Reading an antibody interface on a DinB-like protein

The surface this binder covers is mostly helical, with a few loop residues and a mixture of charged and nonpolar side chains. It belongs to a DinB-like domain-containing protein from Pirellulaceae, and the sequence shown may be one domain of it. Every structure and binding outcome here is a computational prediction, and none comes from an experiment.

Target: MNELLRTIEAYAKGPDRLESAVAGLAREQRHAKPGPGDWSIHEVVVHLADSDSVSIERMKRIAAMEEPKLLDYDETAFIRELKPELQTIEDALLLFRVNRRQWSRVLRTLPESIFDRVGHHSVSGPVSLRQMIPLYIEHLEGHLAFIRQKRERLMCPLETEQ

Starting antibody Fv: VH: EVQLVESGGGLVQPGGSLRLSCAASGFTLRDYRMHWVRQAPGKGLEWVASIRASVDLTYYADSVKGRFTISADTSKNTAYLQMNSLRAEDTAVYYCARGKAGHDFFSFFSFEYWGQGTLVTVSS VL: DIQMTQSPSSLSASVGDRVTITCRASQSGNGPLAWYQQKPGKAPKLLIYSVSKLQSGVPSRFSGSRSGTDFTLTISSLQPEDFATYYCQQFDLGSFTYTFGQGTKVEIK

In silico complex, binder last:
């Protein structure tokens, strides 16, 4: 129980961590693509909003339905096909914040037995609500590391970049 | 470039203690999931412990839980493994490893960079 | 916990052979799986992550696939530098822990 609540609080702090990671970037820096096939920081933030919306819907199904089916989605196709340049970073950050804030409020109230309920992911197989919370903490933290790598490449004045 | 250098291995008696260090360079350790993986002589690989220092999340293999503690000193860019109540079956080469970064979610659970390892021998 | 049973434990092959190595998970619906190569006295090297994705700098003769609880590493045409021990590794969603297969040693025939 104490470990579960601690994990929920780490999940809930994600929006502040994301906002901090992109703070102070100019528009050109957010949209820069470091190499072929790589996502810009803008696209990573849009992806985080998409992924979080999908994960919260999955968690709601697990908590509210009996052994729900959980569909996989193609995150690359979402970025490639759905006009990420029209999805502002400000709206993506706000969506991420509001989604996590509201869902965390619910998570804190759920009986511990609900966290043992299972959904059936089309690729990963069975997953419990208890498992999904640390998975999406890790998902954010991995992308934050990726954003920081991109910032270093963009902010390295010792390279030949002008 | 990314480098991981383990140290602190040696010969220790059963019931003893030892502290391993993993000095990281070429990246900010705080931002990555760090791992200890061990390999007994002539045997396969066994995951031991993991830490994500940025959010203070740690996990342990059942075989070491309660005896080993993984930690990080982000100001020194160094991860540690405190090993207490050592047993003969803890004899192994201990590798430090860094998790993969990228936009592919499942890649985060693989070990992209490894150190050279440090030998721990638990023997009377 | 999920157990990974890797087979074969060893095999002998010639340069140019097609080699397959299998890891079987004890439960269906496992999390992501990776493959590593280890040469004697060296640290392991990541080959395949996320079941089938090739790590940067790894030759395209290496590939990974999945069928149910069976995961396969394939070397399409074995090269002299491919004689090594290979390990699969899975992440266990239930315990947030990592499990390696027992290893497969690929030797020169």
């Amino acid at each position: 129980m104490n470990e579960l609540l601690r994990t929920i609080e780490a999940y809930a702090k994600g929006p502040d961590r994301l906002e901090s990671a992109v703070a102070g970037l100019a528009r050109e820096q957010r949209h820069a693509k470091p190499g072929p096939g790589d996502w810009s920081i803008h696209e990573v933030v849009v992806h985080l909003a998409d992924s979080d919306s999908v994960s919260i819907e999955r968690m709601k199904r697990i908590a509210a339905m009996e052994e729900p089916k959980l569909l996989d989605y193609d995150e690359t196709a979402f970025i490639r096909e759905l006009k990420p340049e029209l999805q502002t970073i400000e709206d993506a950050l706000l969506l991420f914040r509001v989604n996590r804030r509201q869902w965390s409020r619910v998570l804190r109230t759920l009986p511990e037995s609900i966290f043992d309920r299972v959904g059936h992911h089309s690729v990963s197989g069975p997953v419990s609500l208890r498992q999904m919370i640390p998975l999406y903490i890790e998902h954010l933290e991995g992308h934050l590391a990726f954003i920081r790598q991109k910032r270093e490449r963009l902010m390295c004045p010792l390279e030949t970049e002008q | 470039e990314v480098q991981l250098v383990e140290s602190g291995g040696g010969l220790v008696q059963p019931g003893g203690s030892l502290r391993l260090s993993c000095a990281a360079s070429g990246f900010t350790l705080r931002d990555y999931r760090m791992h200890w993986v061990r390999q007994a002589p002539g045997k396969g690989l066994e995951w031991v412990a993991s830490i994500r220092a940025s959010v203070d999340l740690t996990y342990y293999a059942d075989s070491v839980k309660g005896r080993f503690t993984i930690s990080a000193d982000t100001s020194k860019n160094t991860a540690y493994l405190q090993m207490n109540s050592l047993r003969a079956e803890d004899t192994a080469v201990y590798y430090c490893a860094r998790g993969k970064a990228g936009h592919d979610f499942f890649s985060f659970f693989s070990f992209e960079y490894w150190g050279q390892g440090t030998l721990v021998t638990v023997s009377s | 916990d999920i157990q990974m049973t890797q087979s074969p434990s060893s095999l002998s092959a010639s340069v140019g052979d097609r080699v397959t190595i299998t890891c079987r998970a004890s439960q269906s619906g496992n999390g992501p799986l990776a493959w590593y190569q280890q040469k004697p006295g060296k640290a392991p090297k990541l080959l395949i992550y996320s079941v089938s994705k090739l790590q940067s700098g790894v030759p395209s003769r290496f590939s990974g696939s999945r069928s149910g609880t069976d995961f396969t590493l394939t070397i399409s045409s074995l090269q002299p530098e491919d004689f090594a021990t290979y390990y699969c590794q899975q992440f266990d969603l239930g315990s947030f822990t990592y499990t390696f297969g027992q290893g497969t040693k690929v030797e020169i025939k």

Numbering runs sequentially along each chain shown, not by an antibody convention. Binder residues are marked heavy or light; all others are the target's. Each candidate is made from and compared with the incumbent, the best design so far.

1. What does heavy R52F do in CDR-H2, where the arginine forms a salt bridge with Glu138 and rests against Glu141? The candidate is predicted to bind far more weakly. The ring touches both glutamates, and heavy Tyr59 gains a hydrogen bond to Glu138, but an uncharged aromatic is probably a poor partner for this acidic pair.

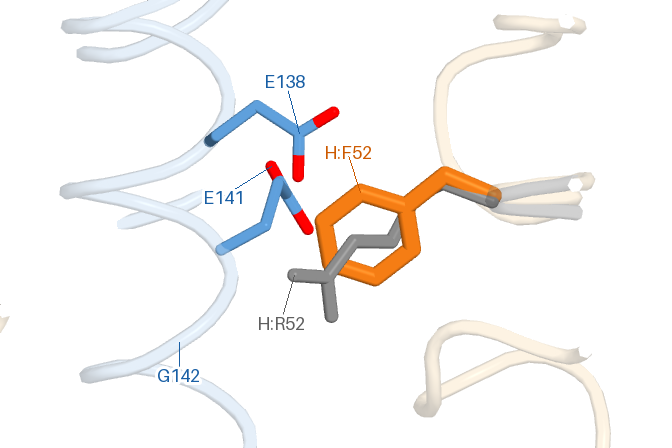
Heavy R52F beside Glu138, Glu141 and Gly142, with the old side chain gray, the new one orange and target residues blue. Here and below, any dashes link polar atoms that lie close in one sampled model; the text goes by what most predictions agree on, which may be fewer bonds.

2. Heavy Phe108, in CDR-H3, lies across Glu138, His139, Gly142 and His143; how does F108K fare? Predicted binding is about the same, so the incumbent stays. The lysine only grazes Glu138 and His139, heavy His103 picks up His143, and several other contacts fade. The contacts do not explain why so little changes.

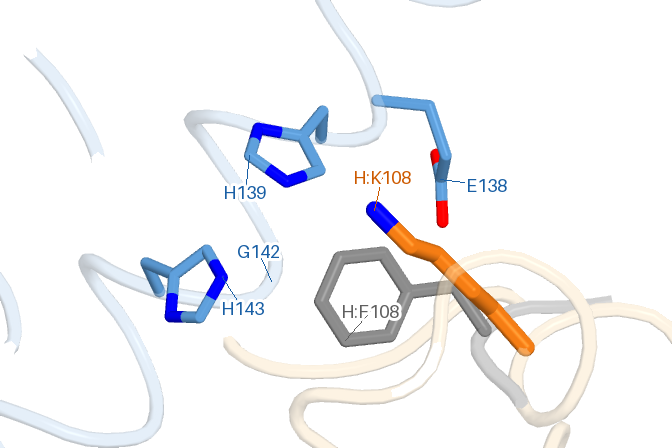
Heavy F108K with Glu138, His139, Gly142 and His143.

3. Does light S28V matter, at a CDR-L1 serine with no steady target contact? In silico, it makes little difference. The valine also stays clear of the target, which likely explains the tie.

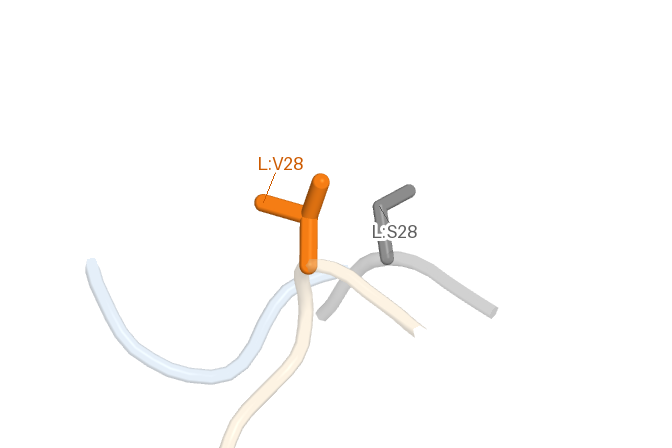
Light S28V, with no target residue near enough to draw.

4. What follows from heavy D56E, where the CDR-H2 aspartate hydrogen-bonds through its backbone to Arg6? The candidate performs on a par with the incumbent in silico. The glutamate keeps no lasting contact, while light Phe96 reaches Glu138. The Arg6 bond appears dispensable.

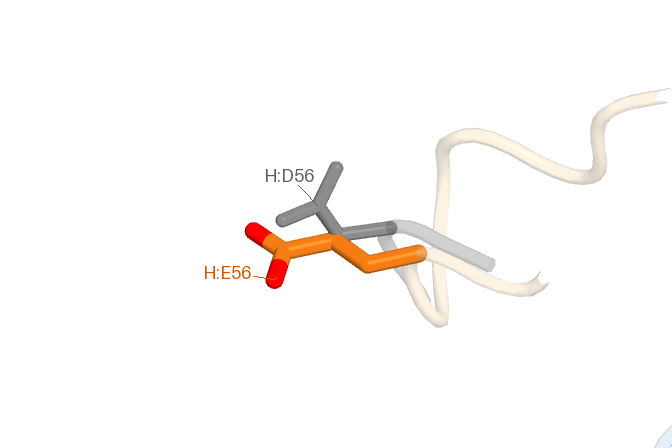
Heavy D56E, with no target residue within drawing range.

5. Heavy Gly102 in CDR-H3 brushes Gly142, His143 and Phe146; what happens with G102Q? Predicted binding hardly moves. The glutamine finds no steady partner, and some contacts with Ala145, Phe146 and Arg148 drop away elsewhere, at no evident cost.

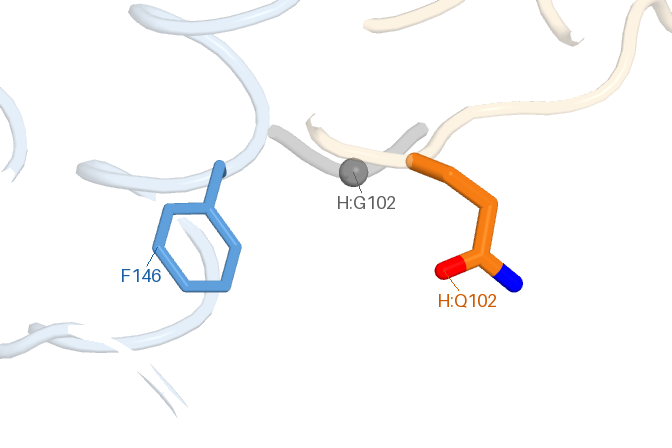
Heavy G102Q near Phe146.

6. How does heavy R52Q compare with the arginine that bridges to Glu138 and touches Glu141? It underperforms in silico. Glutamine stays against Glu141 but has no charge to pair with Glu138, suggesting that polarity alone is not enough here.

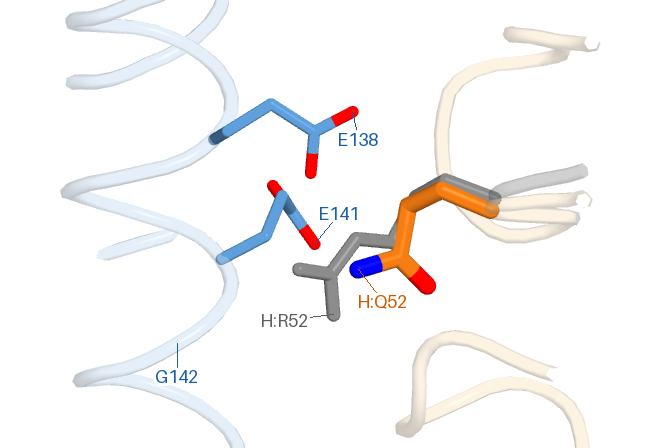
Heavy R52Q with Glu138, Glu141 and Gly142.

7. What is the effect of heavy V55E, at a CDR-H2 valine nestled against Ile137 and Glu141? The mutation is predicted to diminish binding severely. No reliable bound arrangement emerges, so there are no new contacts to inspect. Plausibly, a carboxylate suits neither the nonpolar isoleucine nor the negative glutamate.

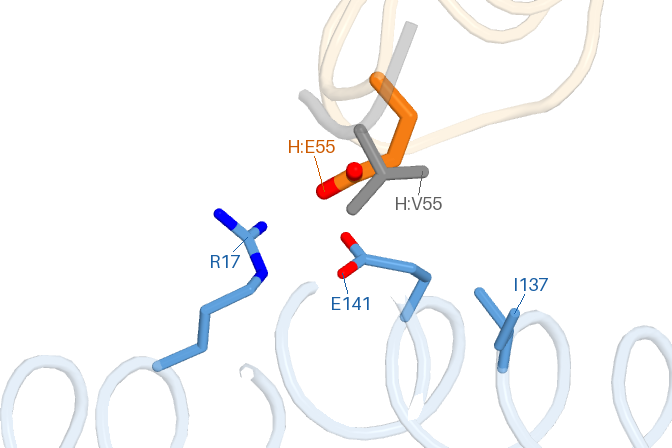
Heavy V55E with Arg17, Ile137 and Glu141.

8. Heavy Asp104 in CDR-H3 sits near the like-charged Glu75; what does D104R bring? The prediction is essentially unchanged, and the aspartate stays. Arginine removes the apparent repulsion but only skims Glu75 and Thr76, perhaps too loosely to count.

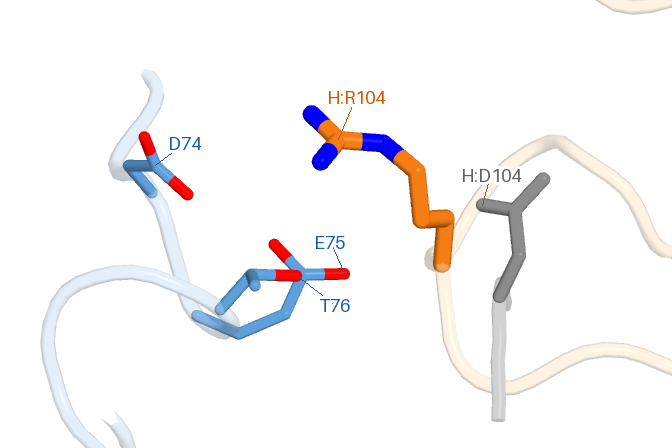
Heavy D104R with Asp74, Glu75 and Thr76.

9. What happens when heavy R52G removes the side chain that engages Glu138 and Glu141? This candidate underperforms badly in silico. Its placement on the target is uncertain, but losing both the charge and the reach of arginine is the likely cause.

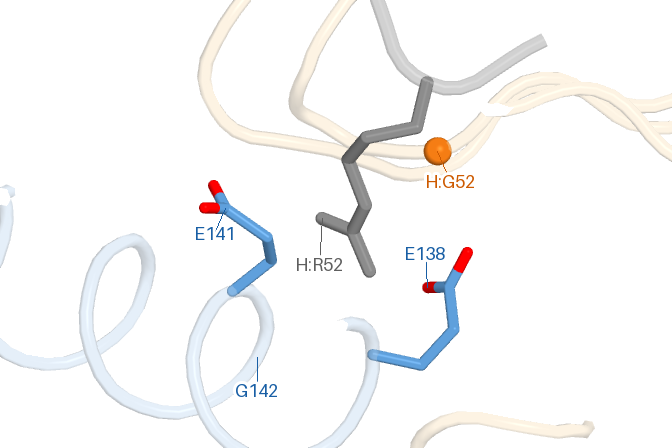
Heavy R52G with Glu138, Glu141 and Gly142.

10. Heavy Ser54 in CDR-H2 hydrogen-bonds to Glu141; how does S54R turn out? Much weaker binding is predicted. The arginine loses that bond and ends up against Arg17 and close to Arg148, where positive charges probably repel. A residue beside an acid can still have basic neighbors within a long side chain's reach.

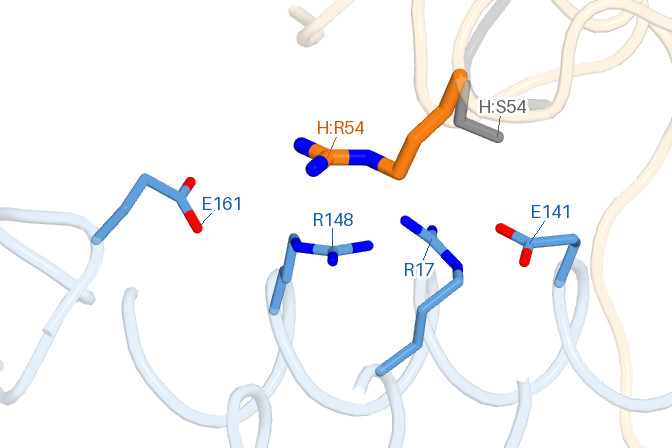
Heavy S54R with Arg17, Glu141, Arg148 and Glu161.

11. What comes of heavy A101V, at a CDR-H3 alanine that just reaches Gln149? The candidate outperforms in silico and becomes the incumbent. Valine lightly touches Ala145 and Phe146 as well as Gln149, and light Phe96 gains Glu138. Some contacts lapse, including heavy Tyr32's hydrogen bond to Gln149. The extra nonpolar bulk may fit this patch better, though such light contacts explain the gain only partly.

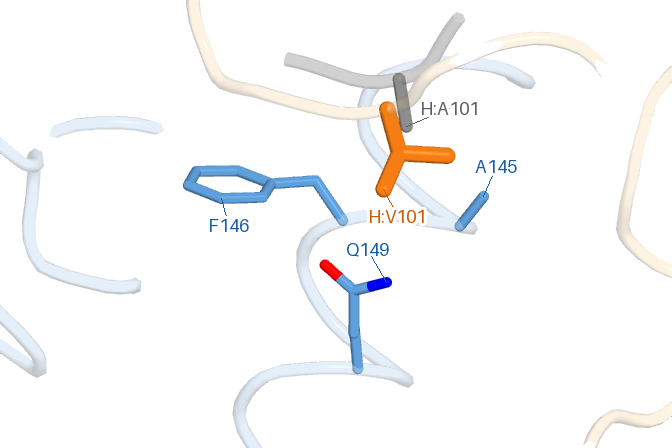
Heavy A101V with Ala145, Phe146 and Gln149.

12. Light Phe96 in CDR-L3 rests on Pro134, Leu135 and Glu138; what does F96Y change? It is predicted to bind more weakly than the incumbent. Tyrosine keeps Pro134 and Leu135, trades Glu138 for Gln131, and hydrogen-bonds to the backbone of Gln131 and Leu135. Those bonds may not repay the cost of drawing a hydroxyl out of water into a largely nonpolar spot.

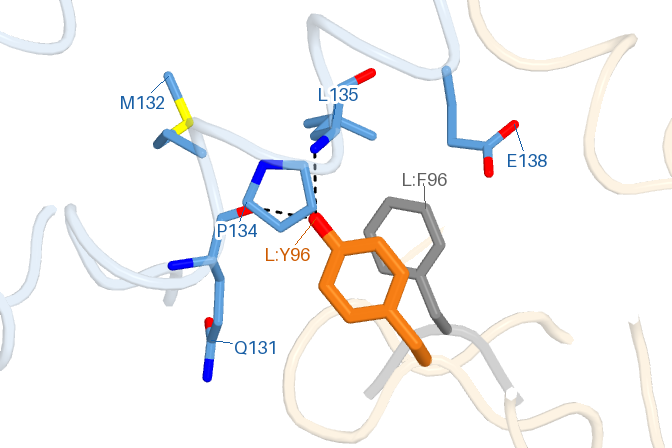
Light F96Y with Gln131, Met132, Pro134, Leu135 and Glu138.

13. How does heavy D31Q fare, given that this CDR-H1 aspartate lies against Arg148 and forms a salt bridge with it? The mutation is predicted to boost binding, and it joins heavy A101V in the incumbent. Glutamine hydrogen-bonds to Arg17 and to Glu141, including its backbone, and leans on Leu144 and Ala145. A neutral amide can both donate and accept hydrogen bonds, which probably suits these mixed charges better than the salt bridge did.

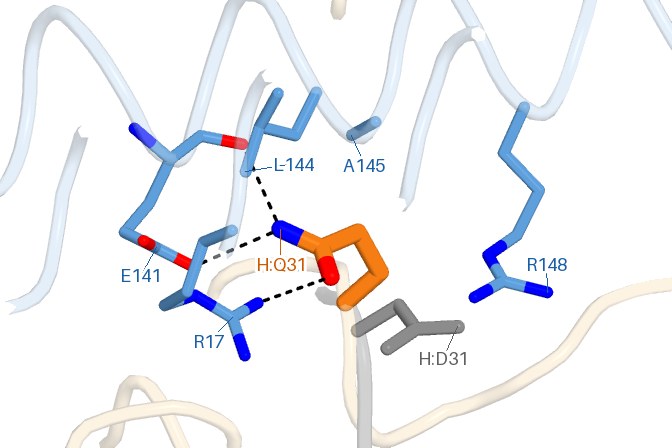
Heavy D31Q with Arg17, Glu141, Leu144, Ala145 and Arg148.

14. What does heavy D104R do in this incumbent, whose aspartate still lies near Glu75? Once again the two designs are level in silico, and the mutation is not kept. This time arginine touches and hydrogen-bonds to Thr76, but it forms no salt bridge with Glu75. The charge at this position seems to matter little.

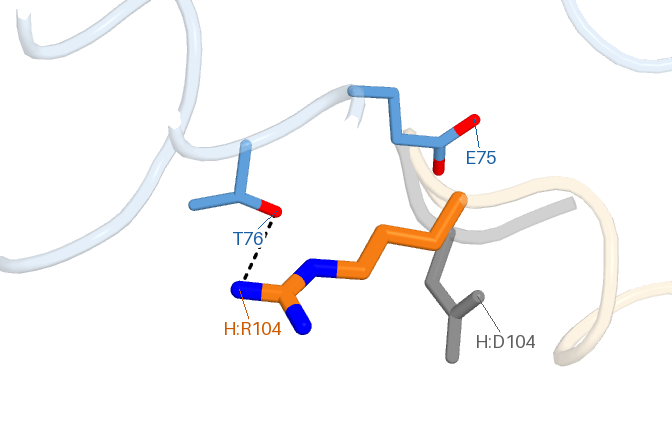
Heavy D104R with Glu75 and Thr76.

15. Heavy Arg52 now lies against both Glu138 and Glu141, still bridging to the former; what is the result of R52H? A steep drop in binding is predicted. Histidine touches both and hydrogen-bonds to Glu138, but the salt bridge is gone, and heavy Gln31 loses its bonds to Glu141. Shorter and mostly uncharged at neutral pH, histidine likely shares the shortcoming of the other replacements: no dependable positive charge.

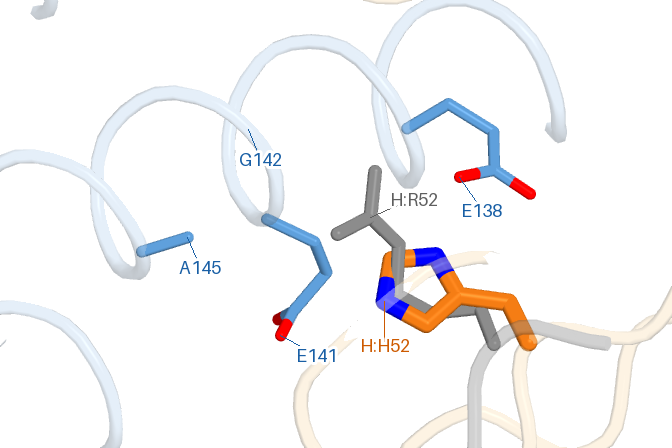
Heavy R52H with Glu138, Glu141, Gly142 and Ala145.

16. What about light F96L, replacing the ring that covers Pro134, Leu135 and Glu138? Predicted binding holds roughly steady, and the incumbent stands. Leucine keeps Pro134 and Leu135, while heavy Leu57 reaches Pro134 and heavy Tyr59 engages Glu138. Together with the tyrosine result, this suggests that nonpolar character matters more here than an aromatic ring.

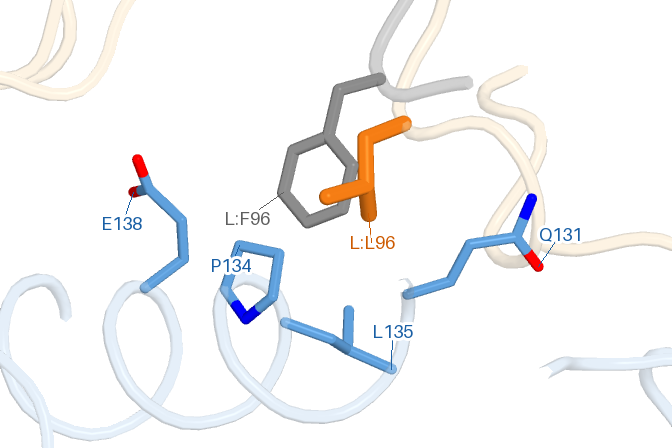
Light F96L with Gln131, Pro134, Leu135 and Glu138.

The best design overall carries heavy D31Q + A101V. It is predicted to bind far more tightly than the starting antibody, and its interface is modelled with confidence.

Final design: VH: EVQLVESGGGLVQPGGSLRLSCAASGFTLRQYRMHWVRQAPGKGLEWVASIRASVDLTYYADSVKGRFTISADTSKNTAYLQMNSLRAEDTAVYYCARGKVGHDFFSFFSFEYWGQGTLVTVSS VL: DIQMTQSPSSLSASVGDRVTITCRASQSGNGPLAWYQQKPGKAPKLLIYSVSKLQSGVPSRFSGSRSGTDFTLTISSLQPEDFATYYCQQFDLGSFTYTFGQGTKVEIK

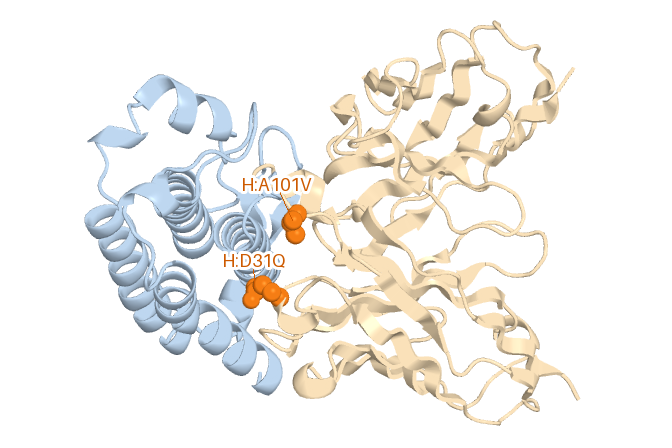
The whole final complex, with the target pale blue, the binder pale orange and the side chains that differ from the start as orange spheres.

What does this target want from a binder? The predictions favor a close chemical match to the helix running from Pro134 to Gln149. Its acidic center, Glu138 and Glu141, calls for arginine at heavy 52, where every replacement tried does worse. Heavy Arg33 also bridges to Glu138, though it is never varied. Nearby, the predictions favor a small hydrogen-bonding serine at heavy 54, a nonpolar valine at heavy 55 against Ile137, and a neutral glutamine at heavy 31 linking Arg17 and Glu141.

On the nonpolar patches, they favor valine over alanine at heavy 101, which settles against Phe146 in the final model, and phenylalanine or leucine at light 96 over Pro134 and Leu135. Heavy His103 and Phe105 add untested contacts with Trp39, Phe146, Leu135 and His139. Heavy 56, 102, 104 and 108 and light 28 tolerate the replacements tried, without gain.

The changes to avoid, by these predictions, are losing the arginine at heavy 52, placing a long positive side chain at heavy 54 near Arg17 and Arg148, putting an acid at heavy 55, and adding a hydroxyl to the ring at light 96.